Side-chain changes in a minibinder against TusA

The target is the bacterial sulfurtransferase TusA.

Target sequence: MTTPIAEHQTLDTSDTLCPLPVIAAKQATDKLARGQVLKVIATDPGSKADIPSWARSAGHTLLKWEVQGKKFVFWVQKG

Starting binder sequence: SPEDYENSLQGNVRRTKRLMIRAFEKVAKNGGKVDIDAIVRMFKRELGLEYEEGYIILRRSLRRHFKKYSARELVKMFEKAQ

This is the structural model for those sequences.
């Protein structure tokens, strides 16, 4: 049984190439309040390393990530 | 306004994409010689980011790209990407 995560905002970076997904994700979280959750959708495989690394260094929490078809989906809680 | 916010966000992404293309074009013009530090310095000057992890990720992205593709291929790829 999985518990759905209630995101505050969804950011779709599909079909962009690295490092653009991280640039967009940082800008989106800059507009969020602490504790709010950003859902990031990406298709560039580099995002599997880049999104977690960015979230950690920015003081955010990666709650969960998973593969959905050809997409990588990340839930990042702003710290 | 929400419209101004969305335009600013997409503008920064679009600006970053253009800088990536410009960097790849310069490498192609320079016989394919890659100087990642020079590219990162250009990004620091043009974008003014005060975010060290962003530059670490930029360096990593550039290394991955140039490991797989020529500069001319990268120009075409980024021009076609969203």
């Amino acid at each position: 049984m999985t518990t759905p995560i209630a995101e505050h905002q969804t950011l779709d970076t599909s079909d962009t190439l690295c490092p653009l997904p991280v640039i967009a994700a940082k800008q989106a979280t800059d507009k969020l309040a602490r504790g709010q959750v950003l859902k990031v959708i990406a298709t560039d495989p580099g995002s599997k390393a880049d999104i977690p690394s960015w979230a950690r260094s920015a003081g955010h929490t990666l709650l969960k990530w998973e593969v959905q078809g050809k997409k990588f989906v990340f839930w990042v809680q702003k710290g | 306004s929400p419209e101004d916010y969305e335009n600013s966000l997409q503008g920064n992404v679009r600006r970053t994409k253009r800088l990536m293309i410009r960097a790849f074009e310069k490498v192609a013009k320079n016989g394919g010689k890659v100087d990642i530090d020079a590219i990162v310095r250009m990004f620091k000057r043009e974008l003014g980011l005060e975010y060290e992890e962003g530059y670490i990720i930029l360096r990593r992205s550039l290394r991955r790209h140039f490991k797989k593709y020529s500069a001319r291929e990268l120009v075409k790829m980024f021009e076609k990407a969203q």

Every structure and outcome described here comes from computational prediction, and none rests on a binding measurement.

Trial 1 makes the mutation R60N in the starting binder, and predicted affinity rises. Arg60, on the binder's third helix, forms a salt bridge with target Asp50, whereas the shorter, neutral Asn60 has no lasting contact with TusA. Binder Arg64 also pairs with Asp50 in the starting design, so a second arginine there may be redundant or crowded. Nearby, binder Ile57 gains contact with target Ser53, while binder Tyr51 lets go of target Trp54. The variant becomes the incumbent, the best design so far and the basis for further mutations.

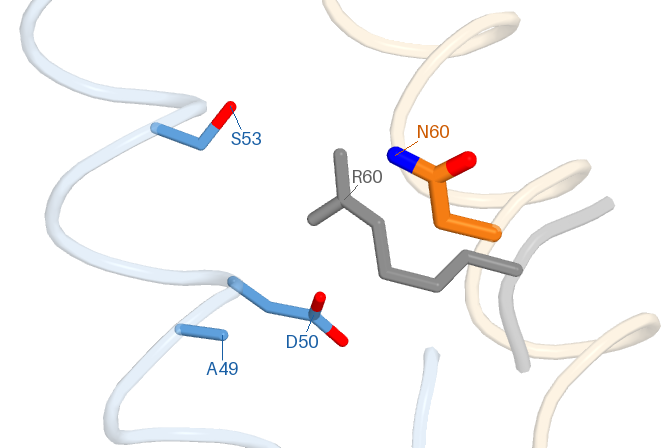
R60N beside target Ala49, Asp50 and Ser53, with the old side chain in gray, the new one in orange and target residues in blue. Throughout, dashed lines are the polar contacts of just the one model drawn; the text goes by what most predictions agree on, which may be fewer bonds.

Trial 2 combines Y51F, L58D and H65M, and predicted affinity falls sharply. In the incumbent, Tyr51 lies against target Lys26, Leu58 meets target Pro19, and His65 hydrogen-bonds to the backbone of target Cys18. The variant cannot be placed reliably on TusA. A carboxylate beside the nonpolar proline ring and the loss of the histidine's hydrogen bond are both plausible costs, but their effects cannot be separated.

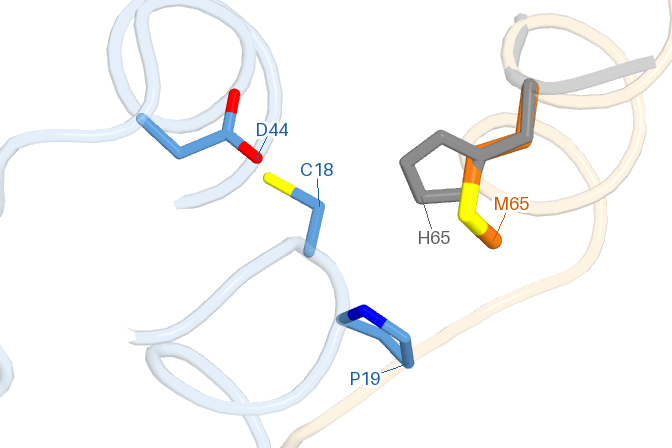
H65M near target Cys18, Pro19 and Asp44, with the variant laid onto the earlier design's pose.

In trial 3, F78Y lowers predicted affinity. Phe78, on the binder's fourth helix, rests against target Leu17. Tyrosine keeps that contact and adds a hydrogen bond to the backbone of target Cys18, so the local contacts do not explain the decline. One possibility is that the new bond fails to repay the cost of taking a hydroxyl group out of water. Phe78 stays.

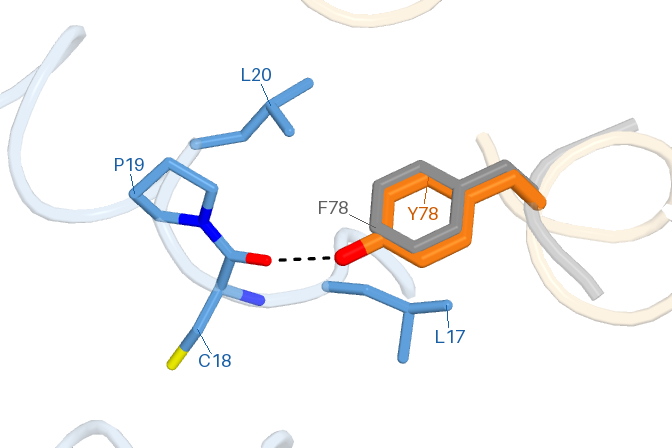
F78Y with target Leu17, Cys18, Pro19 and Leu20.

Trial 4 introduces R64Y, and predicted affinity falls steeply. Arg64, on the binder's third helix, forms a salt bridge with target Asp50, while tyrosine only grazes target Asp44 and Gly46. Binder Ile57 also loses contact with target Asp50 and Ser53. The likely problem is that a charge pair has been exchanged for a bulky ring that offers little in return.

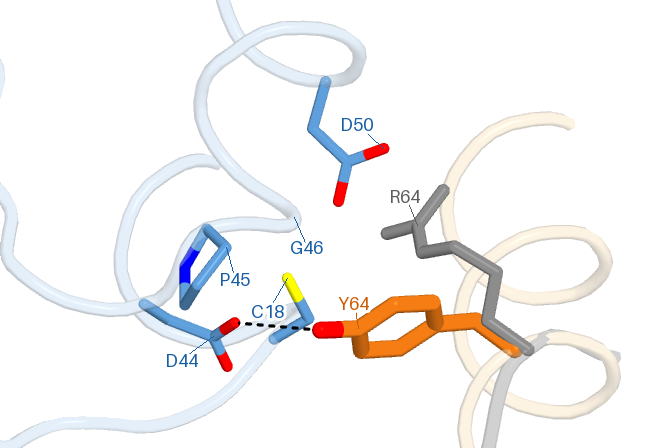
R64Y among target Cys18, Asp44, Pro45, Gly46 and Asp50.

With F78D in trial 5 comes a large fall in predicted affinity. The binder ring that lay against target Leu17 is replaced by a short, charged side chain, and no dependable model of the complex emerges. Taken with the milder loss from tyrosine, this suggests that the target leucine needs a nonpolar partner at binder position 78.

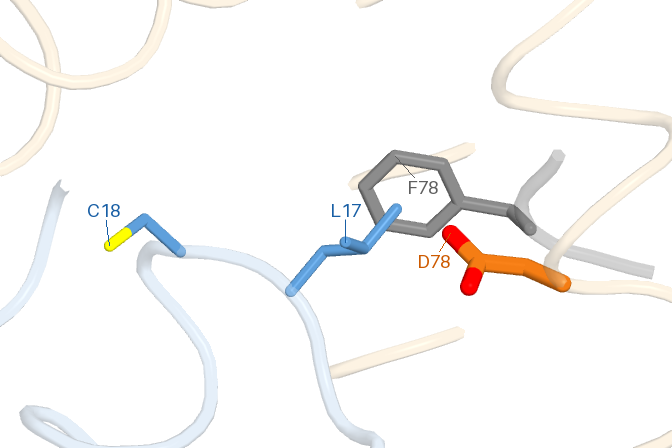
F78D next to target Leu17 and Cys18.

Trial 6 brings together V13M, L58E and M77F, and predicted affinity falls far below the incumbent's. Before the change, binder Val13 touches target Leu20 and Ala24, binder Leu58 touches target Pro19, and binder Met77 touches target Leu17. Afterward the binder's placement is too uncertain to assign contacts. As in trial 2, an acid replaces Leu58, which makes it a suspect, although either of the bulkier nonpolar residues could also interfere.

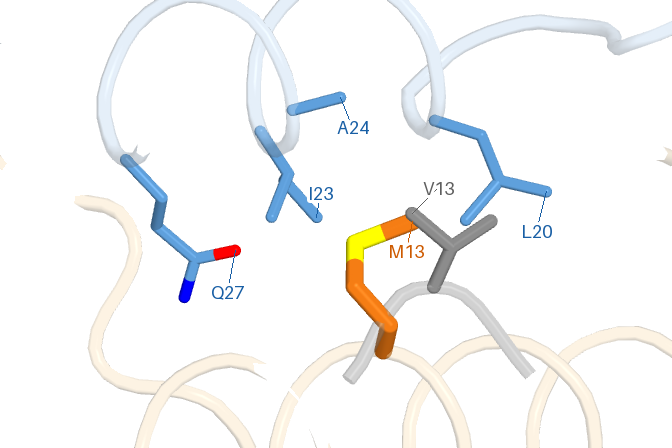
V13M with target Leu20, Ile23, Ala24 and Gln27.

Trial 7 tests L58K alone, and predicted affinity falls sharply. Where the binder's leucine sat against target Pro19, lysine leaves no well-defined complex. This single mutation shows that a change at position 58 is enough to disrupt the modelled interface. Since variants carrying either sign of charge fare badly, the simplest inference is that the site needs a hydrophobic side chain.

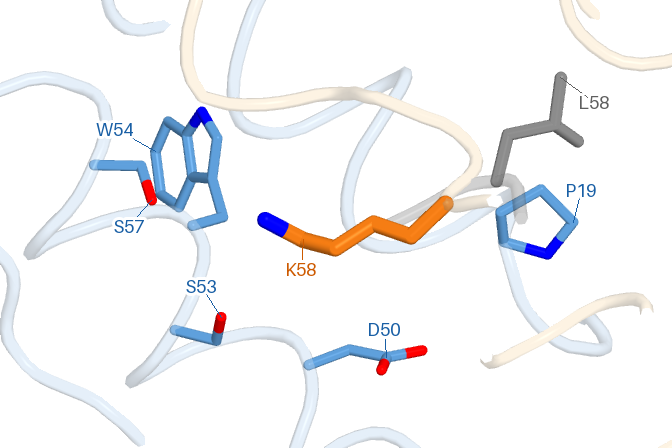
L58K with target Pro19, Asp50, Ser53, Trp54 and Ser57, the variant superimposed on the earlier design's pose.

In trial 8 the mutation is M20K, and the fall in predicted affinity is large. Met20 reaches from the binder's first helix to target Pro19, and the lysine variant finds no convincing position on TusA. Both side chains are long and flexible, but lysine ends in a charge that is costly to bury. The surroundings of the target proline again appear to call for nonpolar residues.

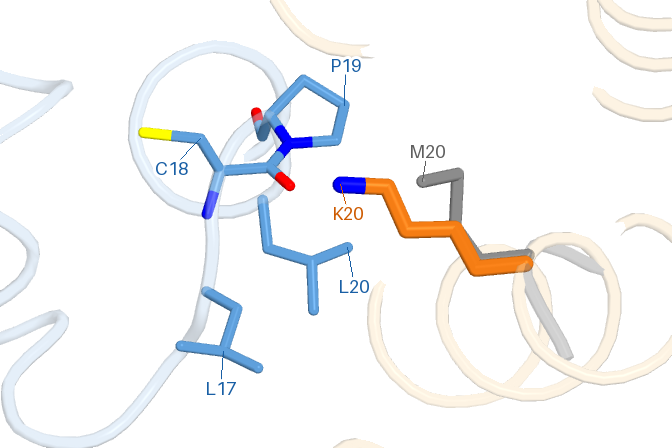
M20K near target Leu17, Cys18, Pro19 and Leu20, with the variant laid onto the earlier design's pose.

Trial 9 applies E53D, R64G and M77L, and predicted affinity is essentially unchanged. Binder position 53 leaves target Ser57 and Ala58 to form a salt bridge with target Lys26. Gly64 gives up the bridge to target Asp50, and Leu77 preserves the contact with target Leu17. The binder also shifts, bringing its Phe43 against target Ile23. The new interactions may offset the lost one, so Arg64 is evidently dispensable in some settings. The incumbent still carries only R60N.

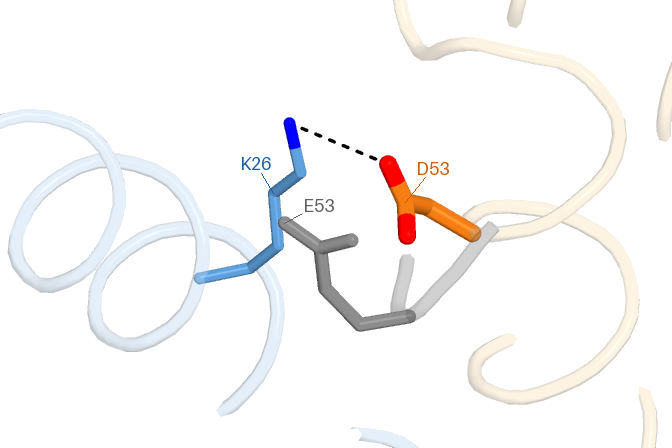
E53D and target Lys26, with the old binder laid onto the new pose.

Trial 10 makes L9V, and predicted affinity rises. Leu9, on the binder's first helix, only brushes target Gln27, whereas valine settles against Leu11 on a target strand. Along the same binder helix, Tyr5 gains contact with target Gln9, Ser8 hydrogen-bonds to target Lys31, and Thr16 meets target Ile23, although a few contacts elsewhere are lost. The shorter side chain may let this helix sit more snugly. The new incumbent carries L9V and R60N.

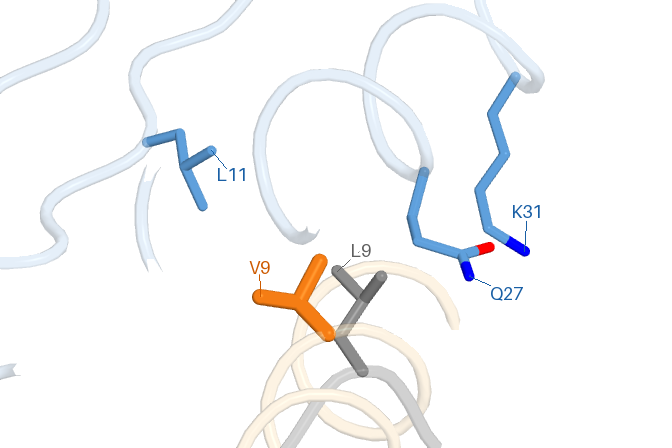
L9V with target Leu11, Gln27 and Lys31.

Under F66L, in trial 11, predicted affinity falls. Neither side chain at this position on the binder's third helix makes a persistent contact with TusA. However, binder Ser61 and His65 both lose their packing against target Cys18. The effect is probably indirect, with the larger phenylalanine supporting the part of the helix that faces the target loop. Phe66 is retained.

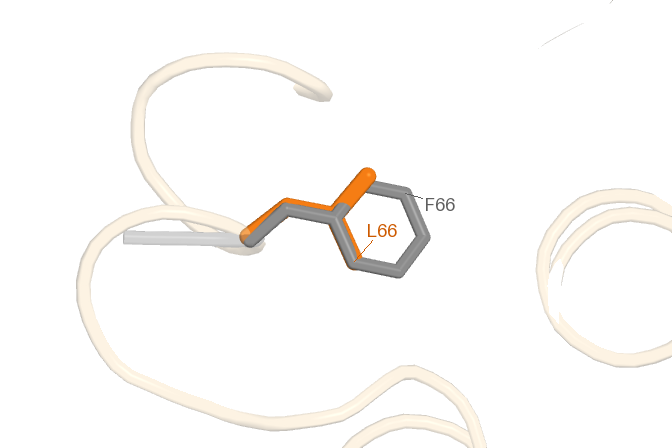
F66L in the binder, with no target residue close enough to be drawn.

Trial 12 combines V9P, V13L and I56K, and predicted affinity falls steeply. Binder position 9 trades target Leu11 for Gln9. Leu13 reaches target Thr13, Thr16, Leu20 and Ala24, where valine only skimmed the last two, and binder position 56 has no stable target contact in either form. Meanwhile binder Tyr5, Ser8 and Asn12 lose contacts with target Gln9, Lys31 and Gln27, respectively. Proline lacks the backbone hydrogen that helical bonding requires, so distortion of the first helix is a reasonable but unproven explanation.

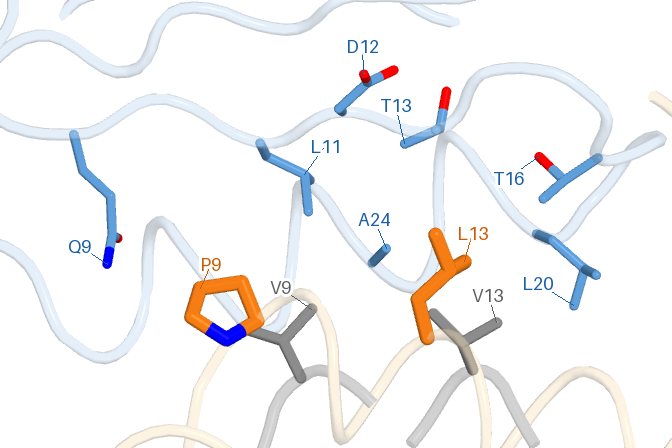
V13L and V9P with target Gln9, Leu11, Thr13, Thr16, Leu20 and Ala24.

Trial 13 combines V13L, K44E and S61A, and predicted affinity rises. Leu13 replaces the valine's glancing contacts with packing against target Thr16 and Leu20. Ala61 loses the serine's hydrogen bond to the backbone of target Cys18 but still fits against that residue and target Pro19. Position 44, on the binder's second helix, has no regular partner on TusA before or after, and binder Glu53 gains a salt bridge with target Lys26. Better nonpolar packing may contribute, though no single mutation can be credited. All three enter the incumbent, which also suggests that Leu13 alone did not cause the loss in trial 12.

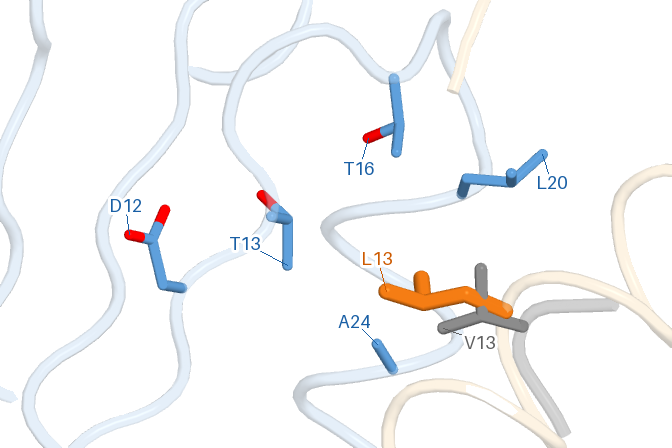
V13L with target Asp12, Thr13, Thr16, Leu20 and Ala24.

In trial 14, S8D leaves predicted affinity about level. Ser8, on the binder's first helix, now has only a marginal contact with target Lys31. Aspartate could in principle pair with that lysine, but it makes no consistent contact, perhaps because both charges are well solvated at the edge of the interface. Serine remains.

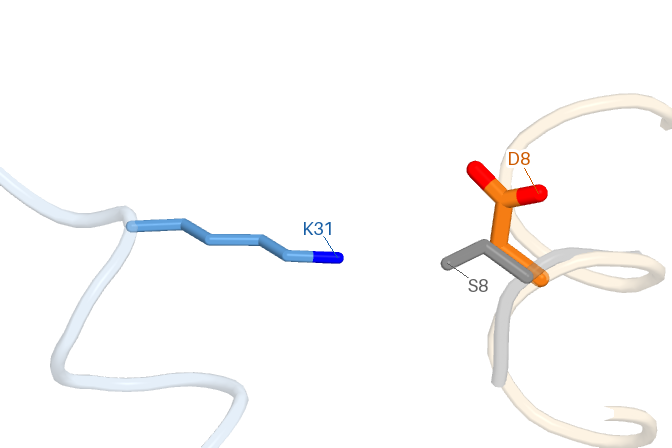
S8D and target Lys31.

Trial 15 introduces Q10R, and predicted affinity holds roughly steady. Gln10, also on the binder's first helix, lightly touches target Asp12. Arginine hydrogen-bonds to that residue's backbone without forming a salt bridge to its side chain. Such a bond may do little more than replace one with water, and the mutation is not carried forward.

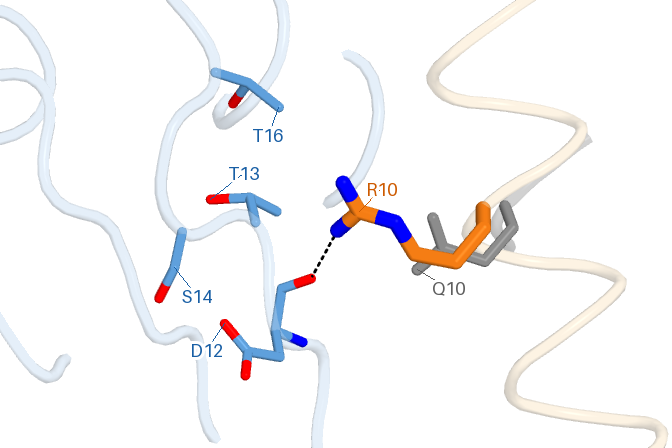
Q10R near target Asp12, Thr13, Ser14 and Thr16.

With L47P, L49P and Q82R in trial 16, predicted affinity falls sharply. Leu47, in the binder's second helix, grazes target Ile23 and Gln27, and Leu49, in the following loop, lies against target Ile23 and Lys26. Neither proline keeps these contacts. The binder shifts, and its Glu53 loses the salt bridge to target Lys26. Arg82 retains the glutamine's packing and backbone hydrogen bond with target Asp15, so the prolines are the likelier cause, removing hydrophobic surface while constraining the backbone.

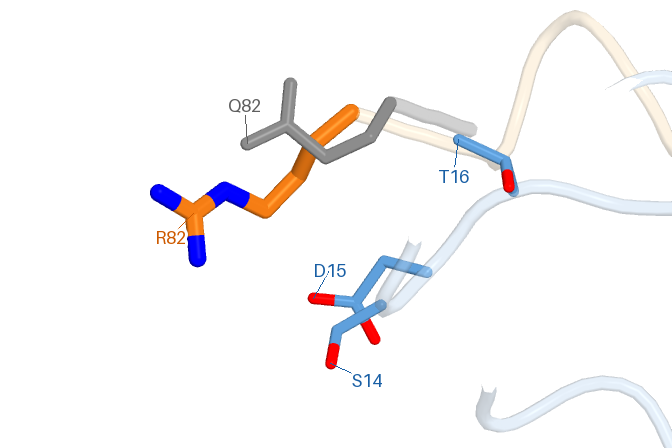
Q82R beside target Ser14, Asp15 and Thr16.

Trial 17 makes Y5W, Q10M and R64E, and predicted affinity falls by a wide margin. Trp5 keeps the tyrosine's contacts with target Gln9 and Thr10 and extends to target Ala28, Lys31, Leu32 and Leu38. Met10, like glutamine, scarcely reaches target Asp12. Glu64 loses the arginine's contact with target Gly46 and its bridge to target Asp50, and the bridge between binder Glu53 and target Lys26 also disappears. Repulsion between the new acid and target Asp50 may outweigh the broader tryptophan packing, but the mutations are not tested separately.

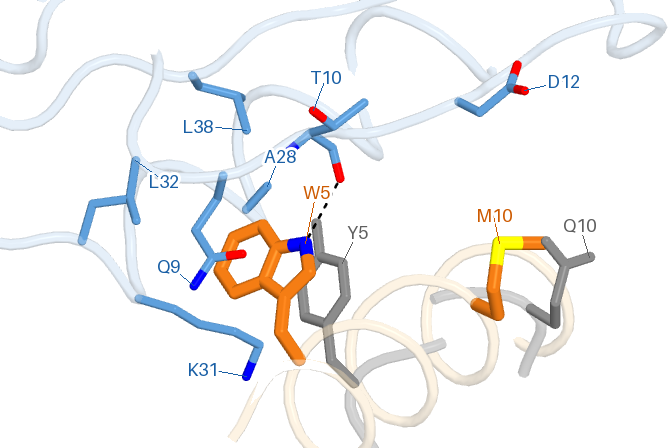
Y5W and Q10M with target Gln9, Thr10, Asp12, Ala28, Lys31, Leu32 and Leu38.

The best design overall is the incumbent from trial 13, carrying L9V, V13L, K44E, R60N and S61A. Its predicted affinity is far above that of the starting binder, and its interface is modelled with confidence.

Final binder sequence: SPEDYENSVQGNLRRTKRLMIRAFEKVAKNGGKVDIDAIVRMFERELGLEYEEGYIILRNALRRHFKKYSARELVKMFEKAQ

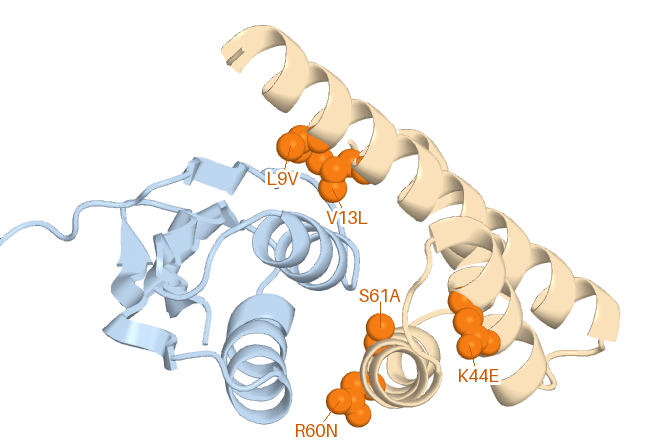
The whole final complex, with TusA in pale blue, the binder in pale orange and side chains that differ from the start as orange spheres.

The predictions favor a binder that covers the target's stretch from Leu17 to Ile23 with largely nonpolar side chains. Binder Met77, Phe78 and Ala81 gather around target Leu17, while binder Met20, Ile57 and the small Ala61 meet target Pro19. Binder Leu13 and Thr16 cover target Leu20, and binder Phe43 and Leu49 cover target Ile23. A compact valine at binder position 9 extends this surface to target Leu11.

Around that core, the favored design pairs its Arg64 with target Asp50 and its Glu53 with target Lys26, and does better with asparagine than with another arginine at position 60. Its Tyr5, His65 and Gln82 hydrogen-bond to the target backbone at Thr10, Cys18 and Asp15, respectively.

The predictions argue against lysine at binder position 20, charge at 58, added polarity at 78, tyrosine at 64 and leucine in place of Phe66. Less certainly, because these came with other mutations, they disfavor an acid at 64 and prolines at 9, 47 and 49. Against this target, preserving the nonpolar fit and its flanking charge pairs is expected to matter more than adding hydrogen bonds.